# Redesigning a Minibinder for Peroxin-7, One Substitution Set at a Time

The target is Peroxin-7 from a fungus, a receptor that helps carry proteins into peroxisomes. The chain used here may be only one domain of it.

Target sequence: MLRFHTAGYNGYSVEFSSFFEGKLACAAASNFGIVGNGRLFVLNIHPQGLAVERIYDTQDGLFDCAWSEINENQLVTSSGDGTIKLWDLTLADYPIRNWAEHTREVFCVHWNLVKKDTFITGSWDQTIKIVIFLLTFSYLY

The binder is an 85-residue minibinder in which three strands and two helices contribute contacts.

Starting binder sequence: NYVLIQKMEGNTVILLAYYEGEHYYVEFDVEEEEAEVEKVSEKEADEKVREIQEEITDESEEKAVEALEEYGEKIVEAIKEEAAR

Co-folded model of the target and the binder:
């Protein structure tokens, strides 16, 4: 059994990468998401245990995450501040996109497995929303 | 190899690209068809993303994507030239 402690943070969602067998993400919040910060853990799976690839800190708790189906380095998180953030693992600190689509906590996000340029969100603002994001062109050749 | 974030500011496409393991900050003037390319460290790339996002709008991003479709070959060539230095 492999174990990783999200010390100081309550884990709300775990997801395996859409592209790599040995990679997963965990969306977490301090103080049960009531007051405090969030943290996104990106971990690599090794025979000896789970190793940190990236940690992203946020001002509000993170309640869900979903890996991109089109870019192996990207995933989204849903947040207690009503936003959805897009993260790129080539960067250390800041999300590359931030959607302020909800007025209340966003508790779920799922990437569309068929029409892969969309994802869906659910919020305490009593809405669900389908977000269509502009694909930045994926190839520089 | 891909563009992480882009916007149009006036007649200039501003973008951050990931090319062959490195980040490149690019400003491309669509009227002059001239690019300024700077290889940036991971820390600098984070700062550029933060700066680009502060005034990004759906319209500015859409216009940048349209410009990338038209001028992408020139922009890629400029990135390759900077990478070869």
């Amino acid at each position: 059994m492999l174990r990783f402690h999200t010390a100081g943070y309550n884990g709300y969602s775990v997801e395996f990468s859409s592209f790599f067998e040995g990679k997963l993400a965990c969306a977490a919040a301090s103080n049960f998401g009531i007051v405090g910060n969030g943290r996104l853990f990106v971990l690599n799976i090794h025979p000896q245990g789970l190793a940190v690839e990236r940690i992203y800190d946020t001002q509000d708790g993170l309640f869900d995450c979903a890996w991109s189906e089109i870019n192996e380095n990207q995933l989204v998180t849903s947040s207690g501040d009503g936003t959805i953030k897009l993260w790129d693992l080539t960067l250390a600190d800041y999300p590359i996109r931030n959607w302020a689509e909800h007025t209340r906590e966003v508790f779920c996000v799922h990437w569309n497995l068929v029409k892969k340029d969309t994802f869906i969100t659910g919020s305490w603002d009593q809405t669900i929303k389908i977000v269509i994001f502009l694909l930045t062109f994926s190839y520089l050749y | 190899n891909y563009v992480l974030i882009q916007k149009m500011e006036g007649n200039t496409v501003i973008l951050l690209a990931y090319y062959e393991g490195e980040h490149y900050y690019v400003e491309f003037d669509v009227e002059e068809e001239e690019a300024e390319v700077e290889k940036v460290s991971e820390k600098e790339a984070d700062e550029k993303v933060r700066e680009i996002q502060e005034e990004i709008t759906d319209e500015s991003e859409e216009k940048a994507v349209e410009a990338l479709e038209e001028y992408g070959e020139k922009i890629v060539e400029a990135i390759k030239e900077e990478a070869a230095r």

All structures and binding effects described here are computational predictions; nothing was measured in a laboratory.

## The site

The target site mixes greasy and charged surface. Leu91, Ala92, Pro95 and Ile96 form one nonpolar stretch, and Leu134, Leu135, Leu140 and Tyr141 form another. Among them sit the acids Asp88, Asp93 and Glu101 and the bases Arg54 and Arg97. In the starting model, the binder's strand 1 and helix 1 met the first stretch, while helix 2 lay near the second. Each mutant below was compared with the parent sequence, meaning the best design up to that point.

## L4G + Y18F + D46N + E62Q

In the starting design, the binder's Leu4 (strand 1) touched target residues Asp88, Leu91 and Ile96, and Tyr18 (strand 2) touched Thr90. Asp46 (helix 1) hydrogen-bonded through its side chain to the backbone of Ala92, Asp93 and Tyr94, despite sitting near Asp93's like charge. Glu62 (helix 2) lay against Leu134.

Predicted affinity fell sharply, and the parent sequence stayed. The mutant had no reliable modelled placement, so its new contacts are unknown. Glycine's missing side chain may have cost contact at position 4, but the four substitutions cannot be separated.

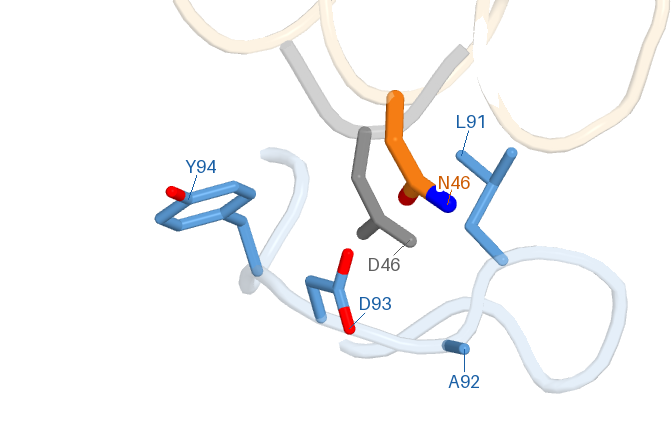
D46N near target residues Leu91, Ala92, Asp93 and Tyr94, with the old side chain in gray, the new one in orange and the target in blue. In every panel, a dashed line is a polar contact in that particular model; the text counts only contacts that most of the models share.

## Y2N + L4K + Y18F + I79P

Tyr2, on strand 1, packed against the target's Asn71, Asp88 and Ser138 and hydrogen-bonded to Asn73 and Asp88. Leu4 and Tyr18 had the contacts already described, and Ile79 on helix 2 only grazed Leu140.

Predicted binding was much weaker, so the parent sequence was kept. Again the model could not place the mutant with confidence. Proline fits poorly inside a helix, which may have made I79P disruptive, though its share of the loss is unknown.

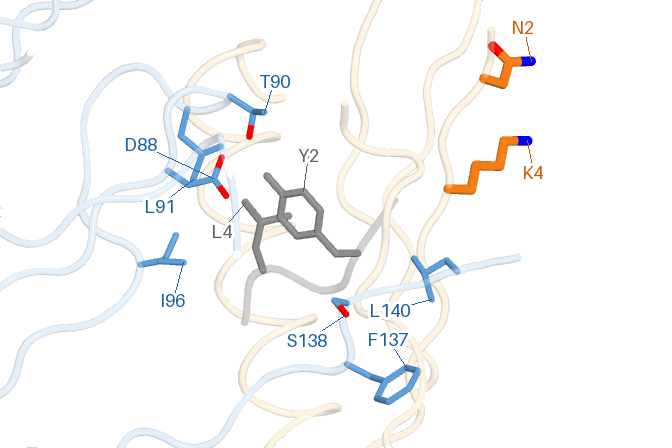
Y2N and L4K, laid onto the earlier design's pose, near target residues Asp88, Leu91, Ile96 and Ser138.

## Q6A

Gln6 sat on strand 1 and packed against the target's Thr136. This substitution replaced it with a small nonpolar residue.

Predicted affinity increased, and Q6A became part of the parent sequence. Ala6 now met Leu135. Elsewhere, Val3 reached Ser138, Val65 reached Leu135, and Asp58 formed a salt bridge with Arg97. A likely reason is that a small nonpolar side chain suits the ground beside Leu135 better than a polar one.

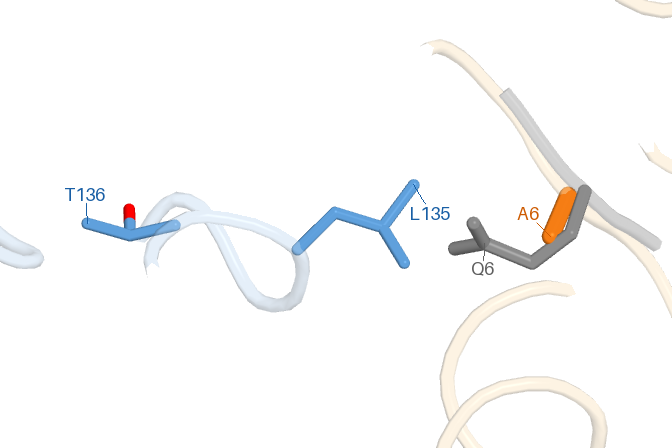
Q6A near target residues Leu135 and Thr136.

## V76T

Val76, on helix 2, packed against the target's Leu140. Threonine is similar in size but carries a hydroxyl group.

Predicted affinity was essentially unchanged, and the parent sequence stayed as it was. Thr76 touched both Leu140 and Tyr141, and the binder's Arg50 gained a hydrogen bond to Tyr94. The similar size of the two side chains probably explains the small effect.

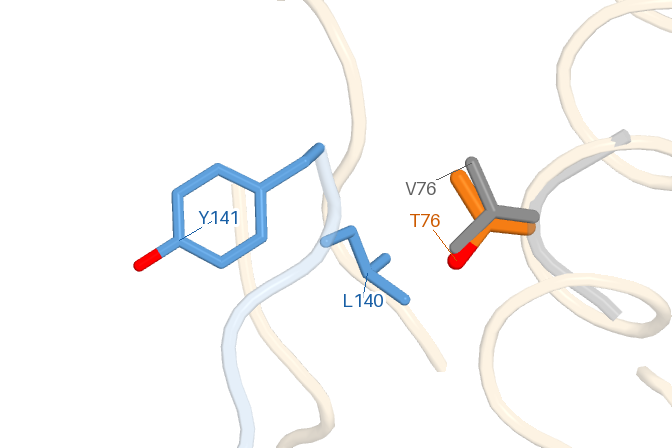
V76T near target residues Leu140 and Tyr141.

## Q53N

On helix 1, the side chain of Gln53 hydrogen-bonded to the backbone of the target's Pro95, Arg97 and Asn98, and also packed on Arg97. Asparagine has the same amide group on a shorter side chain.

Predicted binding barely moved, so this substitution was not carried forward. Asn53 hydrogen-bonded to the backbone of Pro95 and Ile96 instead, and Ile79 picked up contact with Leu140. The shared amide may be why the exchange was tolerated.

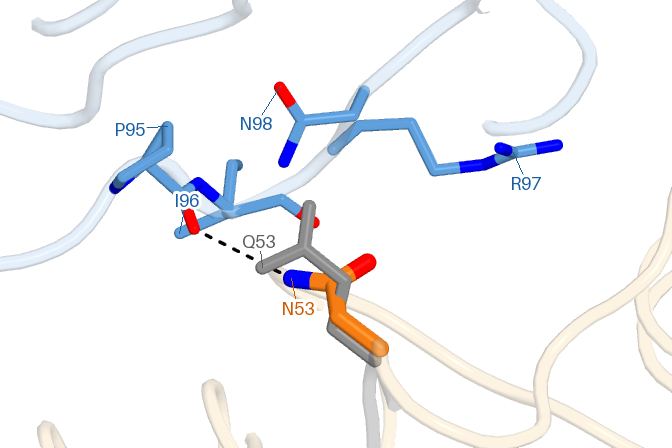
Q53N near target residues Pro95, Ile96, Arg97 and Asn98.

## I5P

Ile5, on strand 1, made only slight contact with the target's Ile96 and Leu135.

Predicted affinity dropped steeply, and the parent sequence remained. No dependable pose emerged for the mutant. Such slight contacts do not account for so large a loss; more likely, proline, which lacks the backbone hydrogen used in strand pairing, disturbed the strand itself.

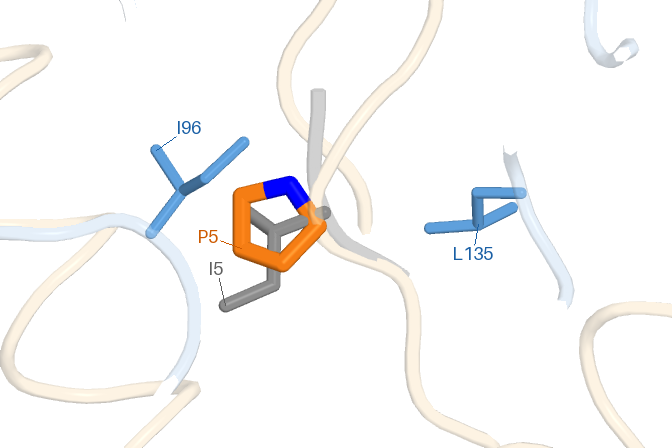
I5P, laid onto the earlier design's pose, near target residues Ile96 and Leu135.

## Y18W

Tyr18, on strand 2, packed against the target's Thr90. Tryptophan is also aromatic, but bulkier.

Predicted binding was weaker, and the parent sequence was retained. Trp18 still touched Thr90, while Val3 lost its backbone-to-backbone hydrogen bond with Ser138. The extra bulk may have caused a small shift, but the contacts explain the result only in part.

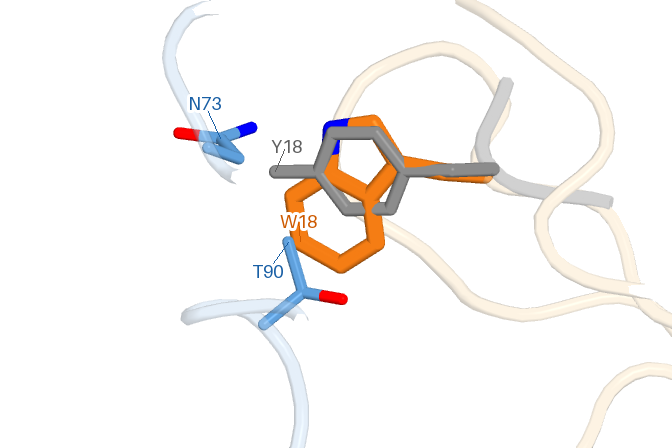
Y18W near target residues Asn73 and Thr90.

## I5F + E42L + Q53N + V76T

Ile5 grazed Ile96 and Leu135, and Glu42 on helix 1 formed a salt bridge with the target's Arg54. Gln53 bonded to the target's backbone from Pro95 to Asn98, and Val76 packed on Leu140.

Predicted affinity rose, and all four substitutions joined the parent sequence. Leu42 gave up the salt bridge but packed on Leu91 and Ala92. Asn53 touched Pro95 and Ile96, its side chain bonded to the backbone of Pro95, and its own backbone paired with that of Asn98. Phe5 and Thr76 made only light contact. Val49 also gained Tyr94, Glu54 gained Asn98, and the backbone of Ile56 hydrogen-bonded to Arg97.

Q53N and V76T had each changed little alone, so I5F, E42L or the combination probably mattered more. A nonpolar residue at position 42 does suit Leu91 and Ala92.

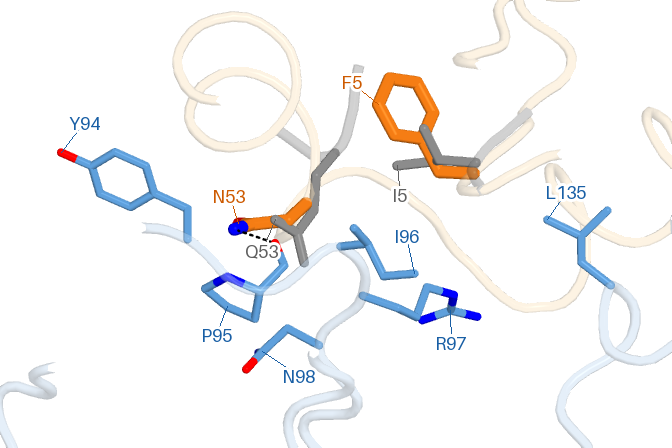
Q53N and I5F near target residues Tyr94, Pro95, Ile96, Arg97, Asn98 and Leu135.

## D46Y

Asp46 packed along the target from Leu91 to Tyr94 and hydrogen-bonded to the backbone of Ala92, Asp93 and Tyr94. Tyrosine is larger, aromatic and uncharged.

Predicted affinity fell sharply, leaving the parent sequence in place. Tyr46 kept only packing on Asp93 and Tyr94. Leu42 lost both Leu91 and Ala92, and Val49 lost Leu91. The bulkier ring probably crowded its neighbors as well as giving up the acid's hydrogen bonds.

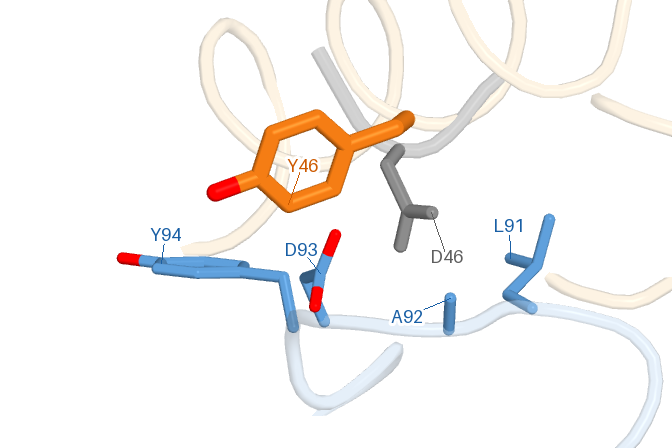
D46Y near target residues Leu91, Ala92, Asp93 and Tyr94.

## L4F + A45D + N53A + V65T

Leu4 touched Asp88, Leu91 and Ile96; Ala45, on helix 1, grazed Leu91. Asn53 held the Pro95 to Asn98 stretch, and Val65 on helix 2 packed on the target's Leu134 and Leu135.

Predicted binding was far weaker, and the parent sequence stood. The modelled placement was too uncertain to show new contacts. A45D may have hurt by bringing a charge close to nonpolar Leu91, but any of the four could have contributed.

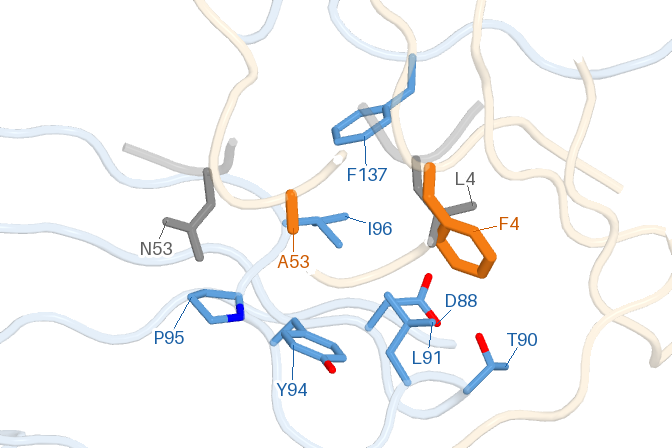
L4F and N53A near target residues Asp88, Leu91, Tyr94, Pro95 and Ile96.

## Y2L + L4M + Y18S + V49L

Tyr2 packed on Asn71 and Asp88 and hydrogen-bonded to Asn73 and Asp88. Leu4 and Tyr18 kept their usual contacts, and Val49 on helix 1 touched the target's Leu91, Tyr94 and Ile96.

A large drop in predicted affinity followed, and none of the four was kept. The mutant's pose could not be trusted. Leucine cannot form tyrosine's side-chain hydrogen bonds, so Y2L is one plausible source of the loss among several.

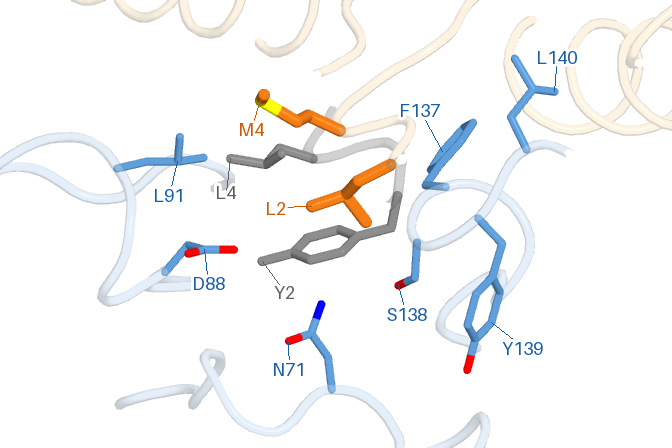
Y2L and L4M near target residues Asn71, Asp88, Leu91, Ser138 and Leu140.

## A6L + Y18F + A45N + V49I

Ala6 packed on the target's Leu135, Tyr18 on Thr90, and Val49 on Leu91, Tyr94 and Ile96. Ala45 barely met Leu91.

Predicted binding weakened greatly, and the parent sequence held. Without a credible pose, the new contacts cannot be read. Three of the four substitutions added bulk, which may have been too much for a close-fitting surface, but no single one can be blamed.

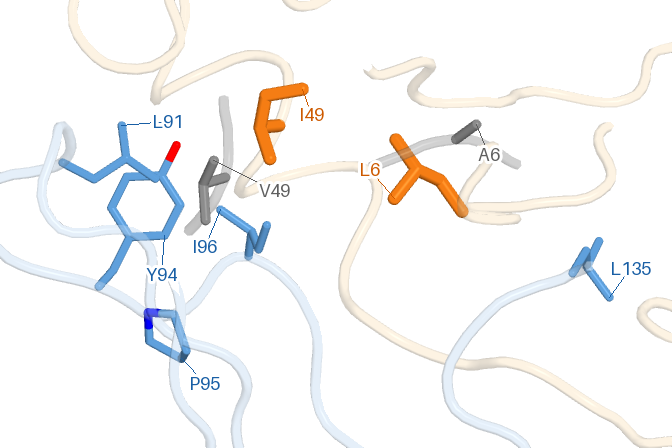
V49I and A6L near target residues Leu91, Tyr94, Ile96 and Leu135.

## L4Y

Here Leu4, with its contacts to Asp88, Leu91 and Ile96, was replaced alone by a larger, more polar aromatic residue.

Predicted affinity decreased severely, so leucine stayed. Tyr4 still met Leu91 and Ile96 but lost Asp88. Asn1 lost its backbone pairing with Leu140, and Val3 lost both Leu135 and its backbone pairing with Ser138. New contacts from Val3 and Leu68 to Tyr139, and from His23's side chain to the backbone of Thr90, did not make up for this. Tyrosine's size probably pushed strand 1 out of place.

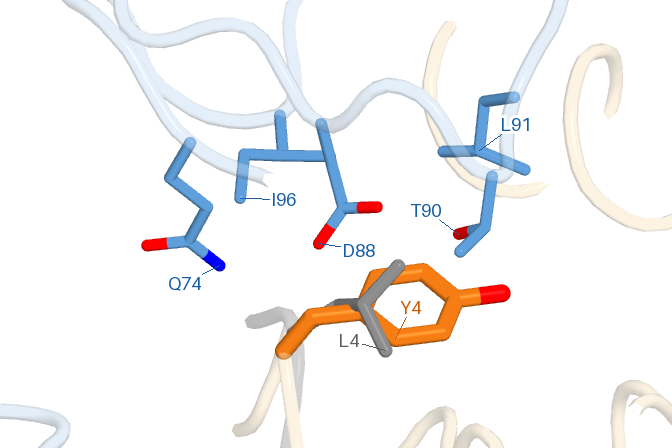
L4Y near target residues Gln74, Asp88, Thr90, Leu91 and Ile96.

## N1Q + L4K + L42T + V65F

Asn1 paired with Leu140 through its backbone and also packed on it. Leu4 touched Asp88, Leu91 and Ile96, Leu42 met Leu91 and Ala92, and Val65 met Leu134 and Leu135.

Predicted binding was much weaker, and the parent sequence was unchanged. Lys4 formed a salt bridge with Asp88 and a hydrogen bond to Thr90, but lost Leu91 and Ile96. Gln1 kept only the backbone pairing, Thr42 lost Ala92, and Phe65 added Ser138. Val3 and Ala6 both lost Leu135, and His23 lost its hydrogen bond to Thr90. One new salt bridge apparently did not repay the lost nonpolar contact.

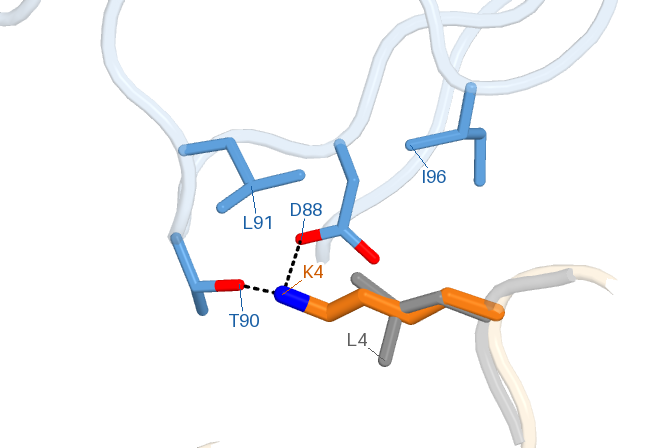
L4K near target residues Asp88, Thr90, Leu91 and Ile96.

## L4F + F5I + D46N + K80H

Leu4 and Asp46 had the contacts described above, and Phe5 grazed Ile96 and Leu135. Lys80, on helix 2, hydrogen-bonded to the backbone of the target's Tyr141.

Predicted affinity fell steeply, and the parent sequence was kept. Phe4 lost Asp88, while Ile5 packed on Arg97. Asn46 kept backbone hydrogen bonds to Ala92 and Asp93 and added one to Asp93's side chain, but lost the one to Tyr94. His80 preserved its bond. Asn53 gained Arg97 and Thr76 packed on Leu140, yet Val3 and Ala6 lost Leu135 and Leu42 lost Ala92. Phenylalanine's bulk at position 4 may have contributed, though the set does not isolate it.

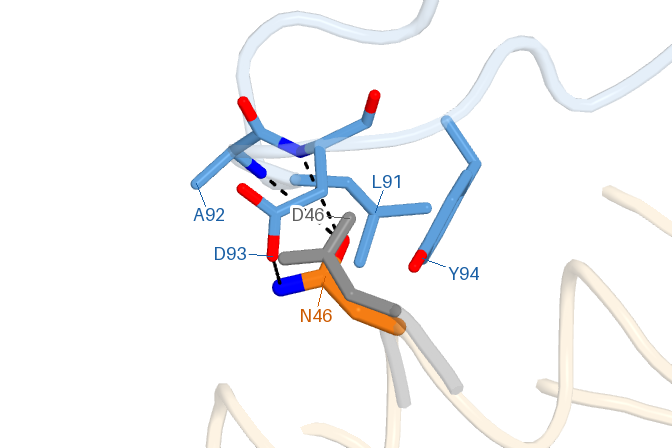
D46N near target residues Leu91, Ala92, Asp93 and Tyr94.

## L16I + D46R + E61R + T76I

Leu16, on strand 2, grazed Leu91. Asp46 gripped the Ala92 to Tyr94 backbone, Glu61 on helix 2 formed a salt bridge with Arg97 and packed on Leu134 and Leu135, and Thr76 lightly touched Leu140 and Tyr141.

Predicted binding was far weaker, so nothing was carried forward. The model offered no convincing pose. E61R would set a positive charge near Arg97, a likely source of repulsion, but the other three substitutions cloud the picture.

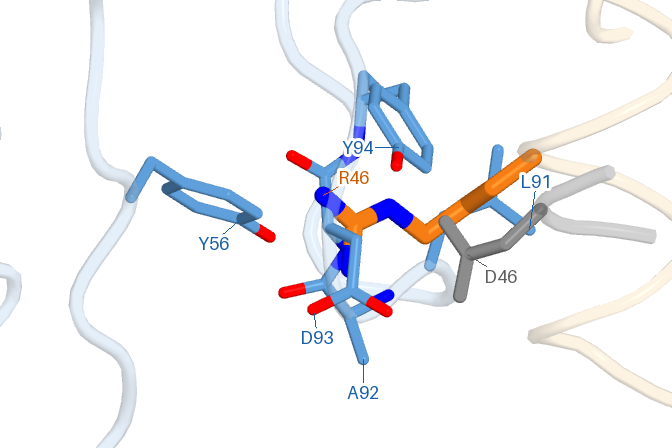
D46R, laid onto the earlier design's pose, near target residues Tyr56, Leu91, Ala92, Asp93 and Tyr94.

## E61K

Glu61 was then replaced alone, with lysine reversing the charge that had faced the target's Arg97.

Predicted affinity dropped sharply, and glutamate stayed. Lys61 packed on Arg97 with a like charge and lost Leu134 and Leu135. Val3 lost Leu135 and Ser138, and Leu4 lost Leu91. Gains by His23, Asn53 and Thr76 did not offset this. Charge repulsion is the probable cause.

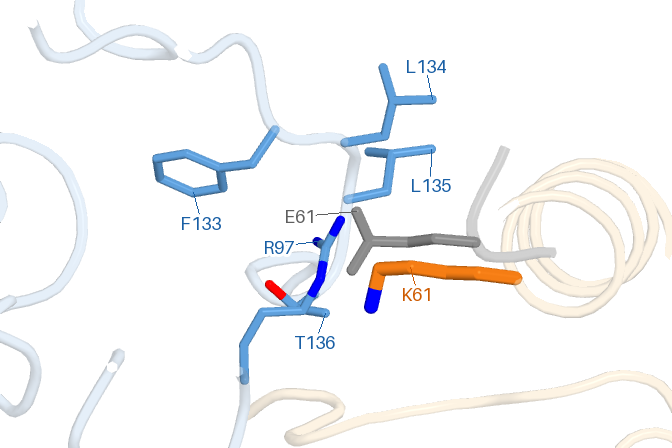
E61K near target residues Arg97, Phe133, Leu134, Leu135 and Thr136.

## The final design

The best design carried Q6A, I5F, E42L, Q53N and V76T, and its predicted affinity was far higher than that of the starting sequence.

Final binder sequence: NYVLFAKMEGNTVILLAYYEGEHYYVEFDVEEEEAEVEKVSLKEADEKVREINEEITDESEEKAVEALEEYGEKITEAIKEEAAR

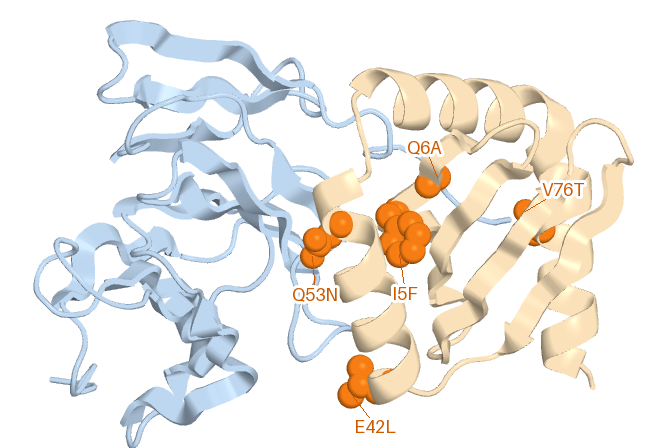
The whole final complex, with the target in pale blue, the binder in pale orange and the side chains that differ from the start as orange spheres.

## What this target wants from a binder

The predictions favor leucine at position 4, against Leu91 and Ile96. Tyrosine there was harmful alone, and glycine, lysine, phenylalanine and methionine appeared only in sets that failed. Position 6 favors small, nonpolar alanine beside Leu135; leucine was tried only in a losing set. Leucine at 42 looks suited to Leu91 and Ala92, though its benefit was never isolated.

Two acids appear important. Asp46 bonds to the backbone from Ala92 to Tyr94, and tyrosine was a poor replacement; asparagine and arginine remain unresolved because they came with other changes. Glu61 pairs with Arg97, where a positive charge is best avoided.

Tyr18 is preferred over tryptophan. Position 53 accepts either glutamine or asparagine, and position 76 either valine or threonine. Proline should be kept out of strand 1 at position 5. Overall, the predictions favor compact nonpolar side chains against the leucine-rich patches, acids facing Arg97 and the Ala92 to Tyr94 backbone, and little added bulk where the fit is already close.